# Substitutions in a minibinder against a viral RNA polymerase

The target was a DNA-directed RNA polymerase from a viral metagenome, or possibly one domain of it.

Target sequence: MEQLRESSKLLHPEVLSVTRQSIEDSQKEKRITLPYYSKYEYTVLLGTRAQQLAEGAKPLASLDGLIASSPDFPVNLAKKEILEQKLPFIIHRRLPNGVSEYWSAMELSVIW

Starting binder sequence: NNNLVPVTINTFLYVKDGGEIREVELSFPFAVKDDEEARRTARGFAKLLVSLLREIQGEDARFSVRIDYDGDNVFIFITQIN

Structure prediction before any mutation:
């Protein structure tokens, strides 16, 4: 398989394999990637959160403007949660040179 | 009432972006009643992810999906093949 240029991992608090201190220390360093989701990071976060919401997870954003009877409701709510930066996920970016960056979902923006 | 069993879903995406392979990983816990529900949930989640990926990569994008079950873990591999 061709060597990947960069990779991302979504870290959920319940399955974190990295200490909170290591994440905070990484965030103090100058990060070189931009504070925007890649489309792939967004897709994984969106699908994951939508599944959690479909299984009964507590919404972290207001339901205003959403149609609860829609089959797309969990996806639409997750989109709102991501845009409002309410989710407690950490995005782990592993750069080609081996450097790791940790970005909170609360500090990343969607640009499309 | 019924006990739910925690299962960790580990997802690996290998998608093409400008001639390069981009990898994305995800792990999260998921509560299920039994192995049958775990399998059904994993298949549904994989279908959702492929649907979302097609919005990004175009309707002609084709993906290979492999799901492996290993005790308390589910492994989902989604690879773009075109």
């Amino acid at each position: 398989m061709e060597q990947l240029r960069e990779s991302s991992k979504l870290l959920h608090p319940e399955v974190l394999s990295v200490t909170r201190q290591s994440i905070e220390d990484s965030q103090k360093e100058k990060r070189i990637t931009l504070p925007y989701y890649s489309k792939y990071e967004y897709t994984v976060l969106l699908g994951t959160r939508a599944q959690q919401l479909a299984e009964g997870a507590k919404p972290l954003a207001s339901l205003d403007g959403l149609i609860a009877s829609s089959p797309d409701f969990p996806v639409n709510l997750a989109k709102k949660e991501i845009l409002e930066q309410k989710l407690p996920f950490i995005i782990h970016r592993r750069l080609p040179n081996g450097v790791s960056e940790y970005w909170s979902a609360m500090e990343l923006s969607v640009i499309w | 009432n019924n006990n739910l069993v925690p299962v960790t879903i580990n997802t690996f995406l290998y998608v093409k972006d400008g001639g390069e392979i981009r990898e994305v990983e995800l792990s999260f816990p998921f509560a299920v009643k039994d192995d049958e529900e775990a399998r059904r949930t994993a298949r549904g989640f994989a279908k959702l992810l492929v649907s979302l990926l097609r919005e990004i990569q175009g309707e002609d994008a084709r993906f290979s999906v492999r799901i492996d079950y290993d005790g308390d873990n589910v492994f989902i591999f989604i690879t773009q093949i075109n």

All structures and binding effects described here were predicted by computation, and none was measured in a laboratory.

## Q57W

Under the Q57W variant, predicted interaction with the target was about the same. Binder Q57, on helix 1, had hydrogen-bonded to target Y40 and rested against it. Tryptophan lost the bond but touched both target K39 and Y40, while binder E55 and I56 gained contacts with target K79 and Y42, respectively. These gains may have offset the loss. The starting design was kept.

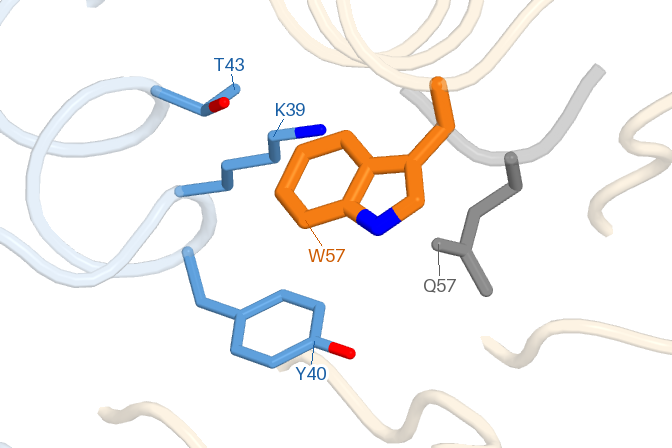
Q57W, with the old side chain in gray, the new one in orange, and target K39, Y40 and T43 in blue. In every panel, a dashed line is a polar contact in that particular model; the text follows the consensus of the predictions, so the two can differ.

## E37H/I56V

The E37H/I56V pair boosted predicted affinity for the target. On binder helix 1, E37 had sat near target E55, another negative charge, whereas histidine made no steady contact. Valine at 56 kept isoleucine's contact with target K39 but lost T43, and binder E20 lost its salt bridge to target R5. Relief of charge repulsion was a plausible cause, though neither substitution was tested alone. Both were carried forward.

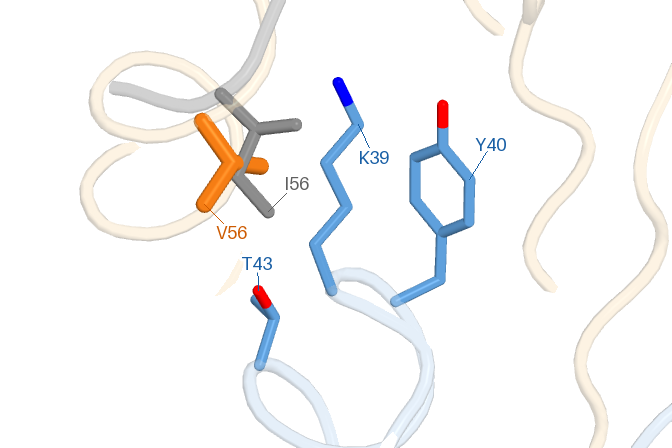
I56V, with target K39, Y40 and T43.

## F28Y

The F28Y form of the binder was predicted to grip the target less tightly than the best design so far. Binder F28, on strand 2, had lain against target H12, T48, Q52 and F89. Tyrosine added a hydrogen bond to Q52 but lost T48 and F89, suggesting that the site had little room for a larger, more polar ring.

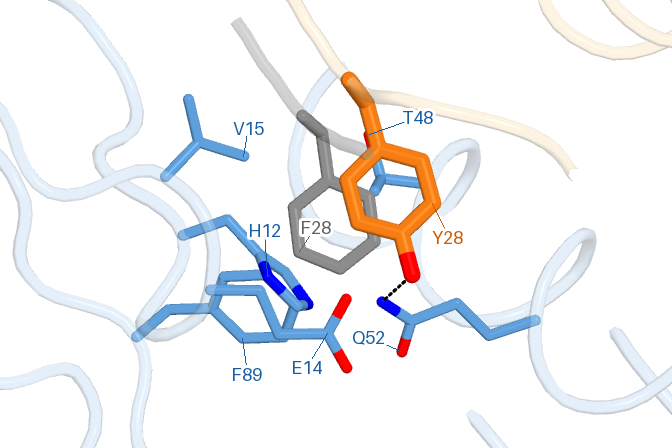
F28Y, with target H12, T48, Q52 and F89 among the residues drawn.

## L52A

Against the target, L52A made for a far worse predicted binder. Binder L52, on helix 1, had met target L46 in a hydrophobic contact that alanine was probably too short to supply. The variant could not be placed reliably on the target, so its own contacts were unknown.

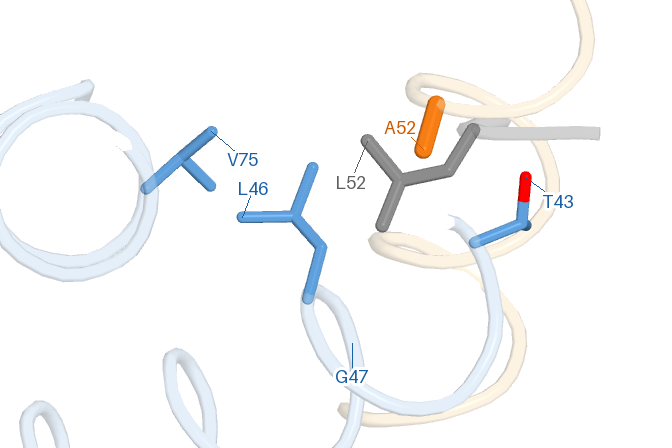
L52A, with target T43, L46, G47 and V75.

## R22E

R22E in the binder was expected to lower affinity for the target. Both side chains at this strand 2 position leaned on target Y40, so that contact did not explain the decline. Losing the positive charge may have mattered near target E6, with which arginine had formed a salt bridge in the starting design.

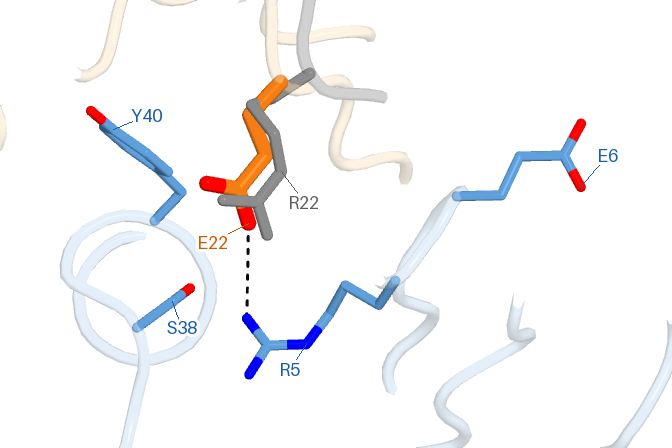
R22E, with target R5, E6, S38 and Y40.

## V56E

Under the V56E variant, modelled interaction with the target was disfavoured. Glutamate on helix 1 retained valine's contact with target K39 and added a salt bridge to it, while binder E23 gained a backbone hydrogen bond to target E6. These gains left the result unexplained, although stripping water from a charged group can cost more than an ion pair repays.

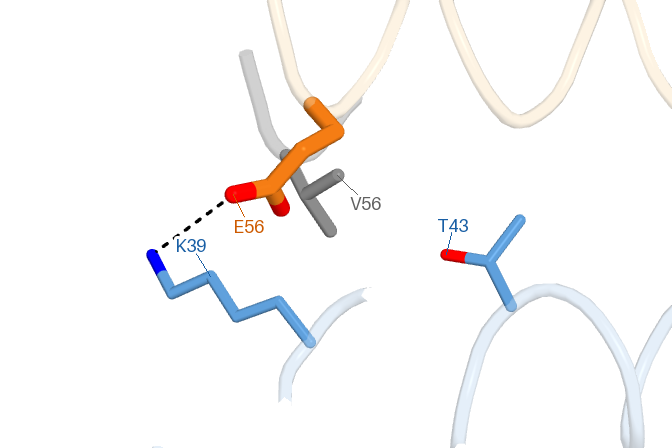
V56E, with target K39 and T43.

## E23S/F30K

The E23S/F30K pair severely compromised predicted affinity. On binder strand 2, E23 had paired its backbone with target S8, and F30 had rested on target Q51. No dependable arrangement of the complex emerged. Since serine can make the same backbone bond, replacing the aromatic ring with a charge seemed the likelier cause, but the two effects were not separated.

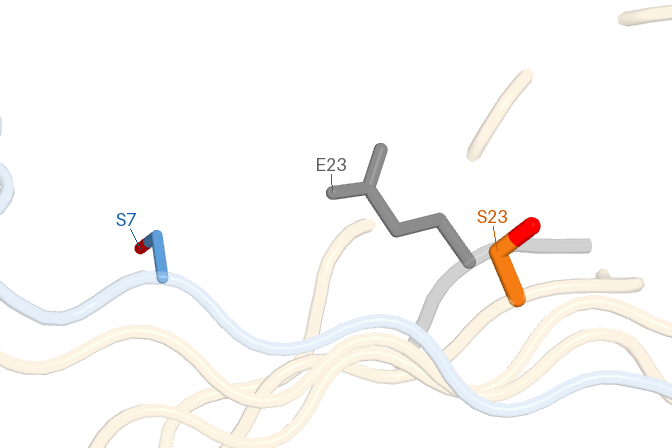
E23S, with target S7.

## K16R/L49F

The K16R/L49F form was predicted to grip the target far less tightly. Binder K16, on strand 1, had only grazed target Y40, and L49, on helix 1, had lightly brushed target T43, V44 and G47. The variant's position on the target was uncertain. Phenylalanine might have crowded the target helix, but a contribution from arginine could not be excluded.

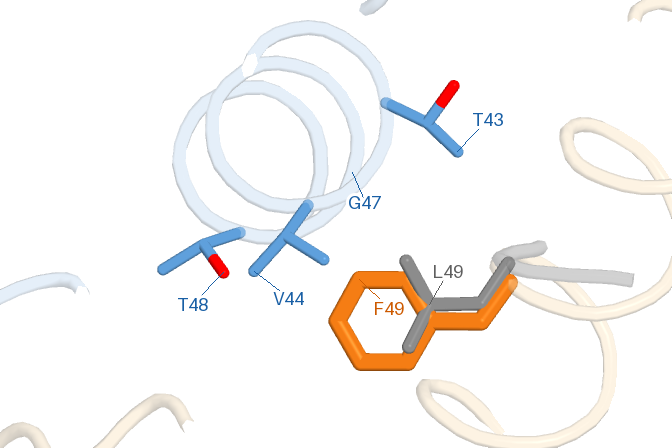
L49F, with target T43, V44, G47 and T48.

## V24N

V24N made for a worse binder in the predictions. Binder V24, on strand 2, had nestled among target S8, Y40 and V44. Asparagine kept only Y40, and binder Q57 also stopped packing against that tyrosine. A polar amide probably suited this largely nonpolar patch less well than valine, which also favours strand geometry.

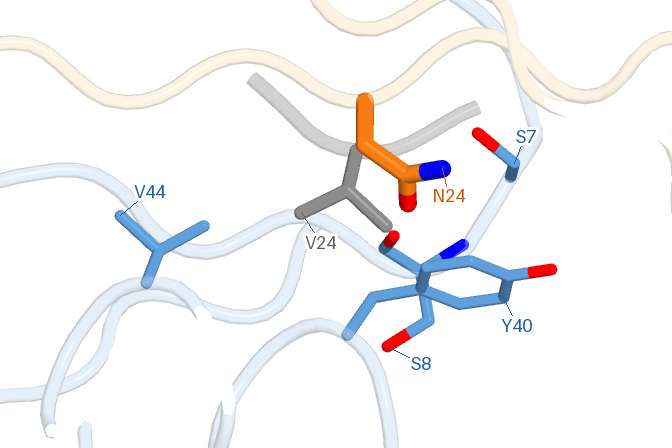
V24N, with target S7, S8, Y40 and V44.

## K16A/R22L

K16A/R22L in the binder was expected to lower affinity. Position 16 on strand 1 remained at the fringe of target Y40, and leucine at 22 on strand 2 lay against that ring as arginine had. The contacts offered no explanation. Both substitutions removed a positive charge, consistent with the R22E result, but neither could be blamed individually.

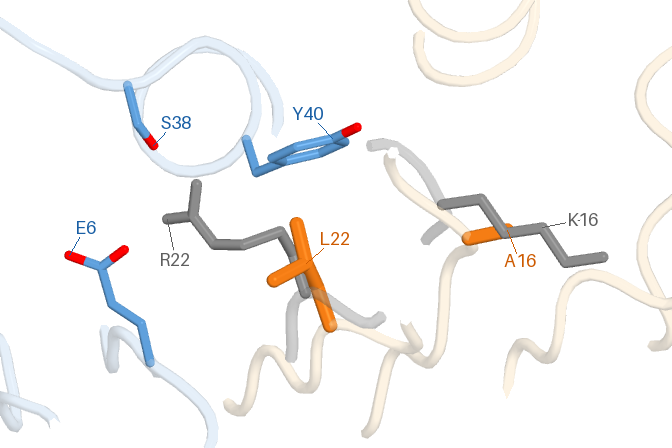
K16A/R22L, with target E6, S38 and Y40.

## V24S

Under the V24S variant, predicted interaction was strongly disfavoured. Valine on strand 2 had contacted target S8, Y40 and V44, whereas the serine variant gave no trustworthy model of the complex. Together with V24N, this suggested that the position needed nonpolar bulk, which a small hydroxyl side chain could not provide.

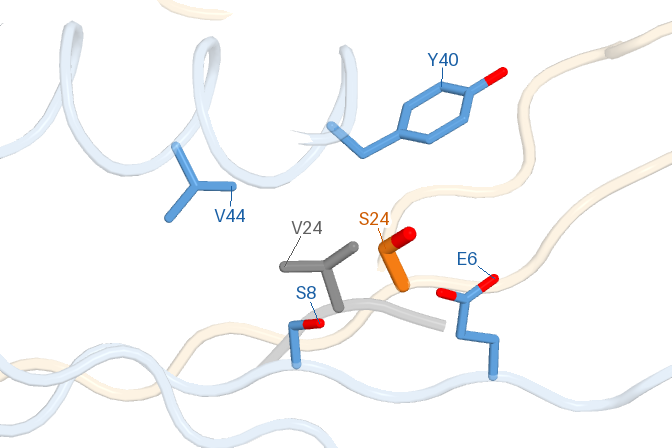
V24S, with target E6, S8, Y40 and V44.

## F30H/G44Y

The F30H/G44Y pair sharply compromised computed affinity. Both binder positions had faced target Q51, with F30 on strand 2 pressing against it and G44 on helix 1 scarcely reaching it. The variant had no well-defined placement. A more polar ring at 30, crowding by tyrosine at 44, or both could have been responsible. E37H/I56V remained the best design so far.

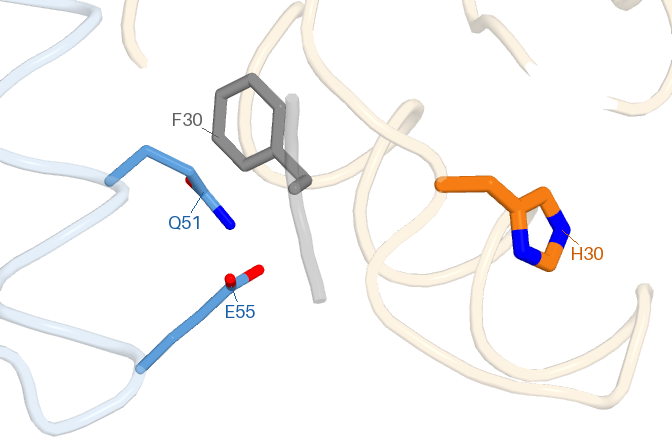
F30H, with the variant laid onto the earlier design's pose beside target Q51 and E55.

## F45L

The F45L form was predicted to grip the target far more tightly. Binder F45, on helix 1, had covered target G47, T48 and Q51, and leucine kept the latter two. The gains appeared on strand 2, where binder L26 reached target L45, and binder P29 touched target E14 and hydrogen-bonded through its backbone to target Q52. A smaller hydrophobic side chain may have let that strand settle closer. F45L was carried forward.

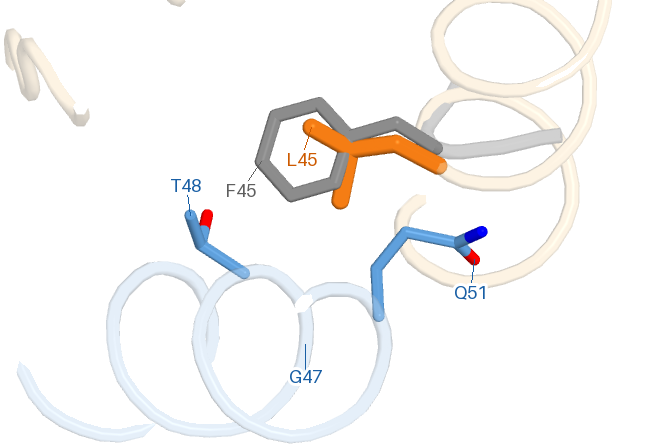
F45L, with target G47, T48 and Q51.

## L26Y

Against the target, L26Y made for an essentially unchanged binder in the predictions. Tyrosine on strand 2 kept leucine's contacts with target L10 and V44 but lost target L45 and T48. Binder D17 and V24 also lost contacts, while binder L45 and L48 gained them around target G47, A50 and Q51. The interface apparently traded strand contacts for helix contacts, and the substitution was not kept.

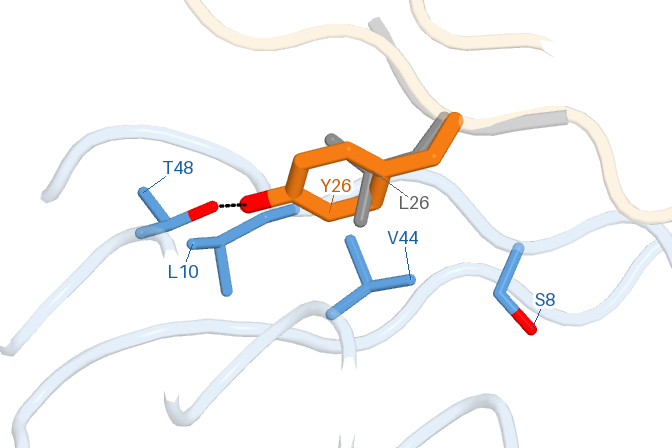
L26Y, with the old binder laid onto the new pose beside target S8, L10, V44 and T48.

## F28A

F28A in the binder was expected to raise affinity. Phenylalanine on strand 2 had contacted target L45, T48, Q52 and F89, and alanine kept only F89. Binder L45 also lost target T48. However, binder S27 gained a backbone hydrogen bond to target H12, and binder L13 and L26 reached target V44 and F89, respectively. Removing the ring probably let the strand pairing extend, in keeping with the poorer result for the bulkier tyrosine. F28A was carried forward.

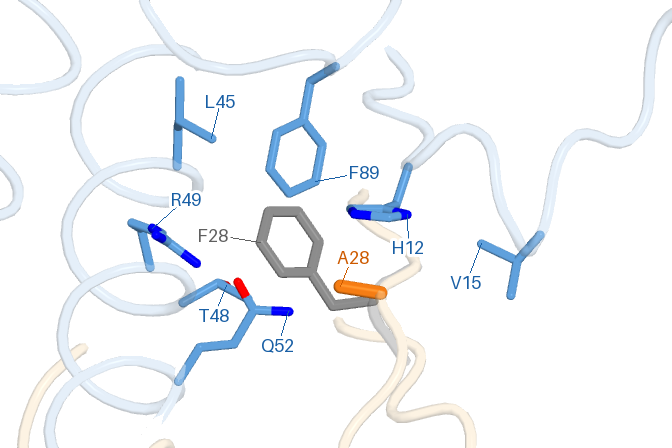
F28A, with target H12, L45, T48, Q52 and F89 among the residues drawn.

## T41A

Under the T41A variant, predicted interaction was largely unaffected. Binder T41, on helix 1, had touched and hydrogen-bonded to target E55, and alanine kept the contact without the bond. Binder F30 and L45 picked up target E55 and T48, respectively, while binder L49 lost target V44. The hydrogen bond appeared dispensable or readily compensated. Threonine was retained.

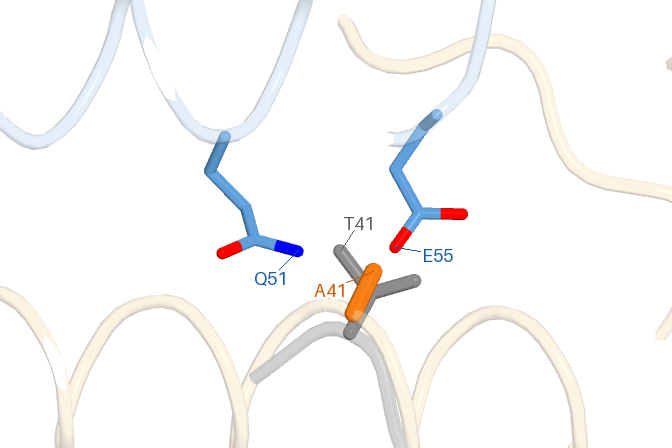
T41A, with target Q51 and E55.

## The final design: F28A/E37H/F45L/I56V

The best design overall carried F28A/E37H/F45L/I56V. It was predicted to bind far better than the start, and its interface was modelled with confidence.

Final binder sequence: NNNLVPVTINTFLYVKDGGEIREVELSAPFAVKDDEHARRTARGLAKLLVSLLREVQGEDARFSVRIDYDGDNVFIFITQIN

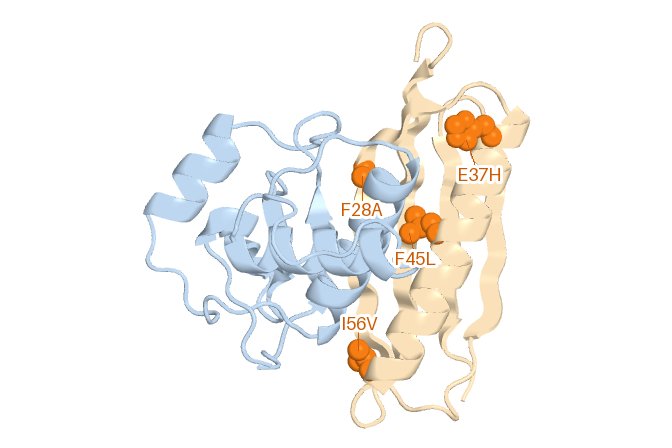
The whole final complex, with the target in pale blue, the binder in pale orange and the side chains that differ from the start as orange spheres.

## What the target wanted from a binder

The predictions favoured a binder strand, residues 23 to 27, paired through its backbone with target S8, L10 and H12, alongside nonpolar side chains covering the target helix from Y40 to Q52. Binder V24 and L52 had the clearest support as hydrophobic anchors, on target Y40 and V44 and on target L46, respectively. Binder L26 and F30 extended that surface, though position 26 tolerated tyrosine and F30 was changed only in pairs.

Fit appeared to matter more than size, with alanine preferred at binder position 28 and leucine at 45 over phenylalanine. The predictions also favoured arginine at 22 and, jointly, histidine at 37 with valine at 56. In the final model, binder H37 hydrogen-bonded to target E55. Binder positions 41 and 57 each tolerated the loss of a hydrogen bond.

The predictions argued against polar side chains at binder position 24, truncation at 52, aromatic rings at 28 and 45, and glutamate at 22 or 56. Added bulk at 44 or 49 and polar replacements at 30 were also suspect, although that evidence came only from paired substitutions.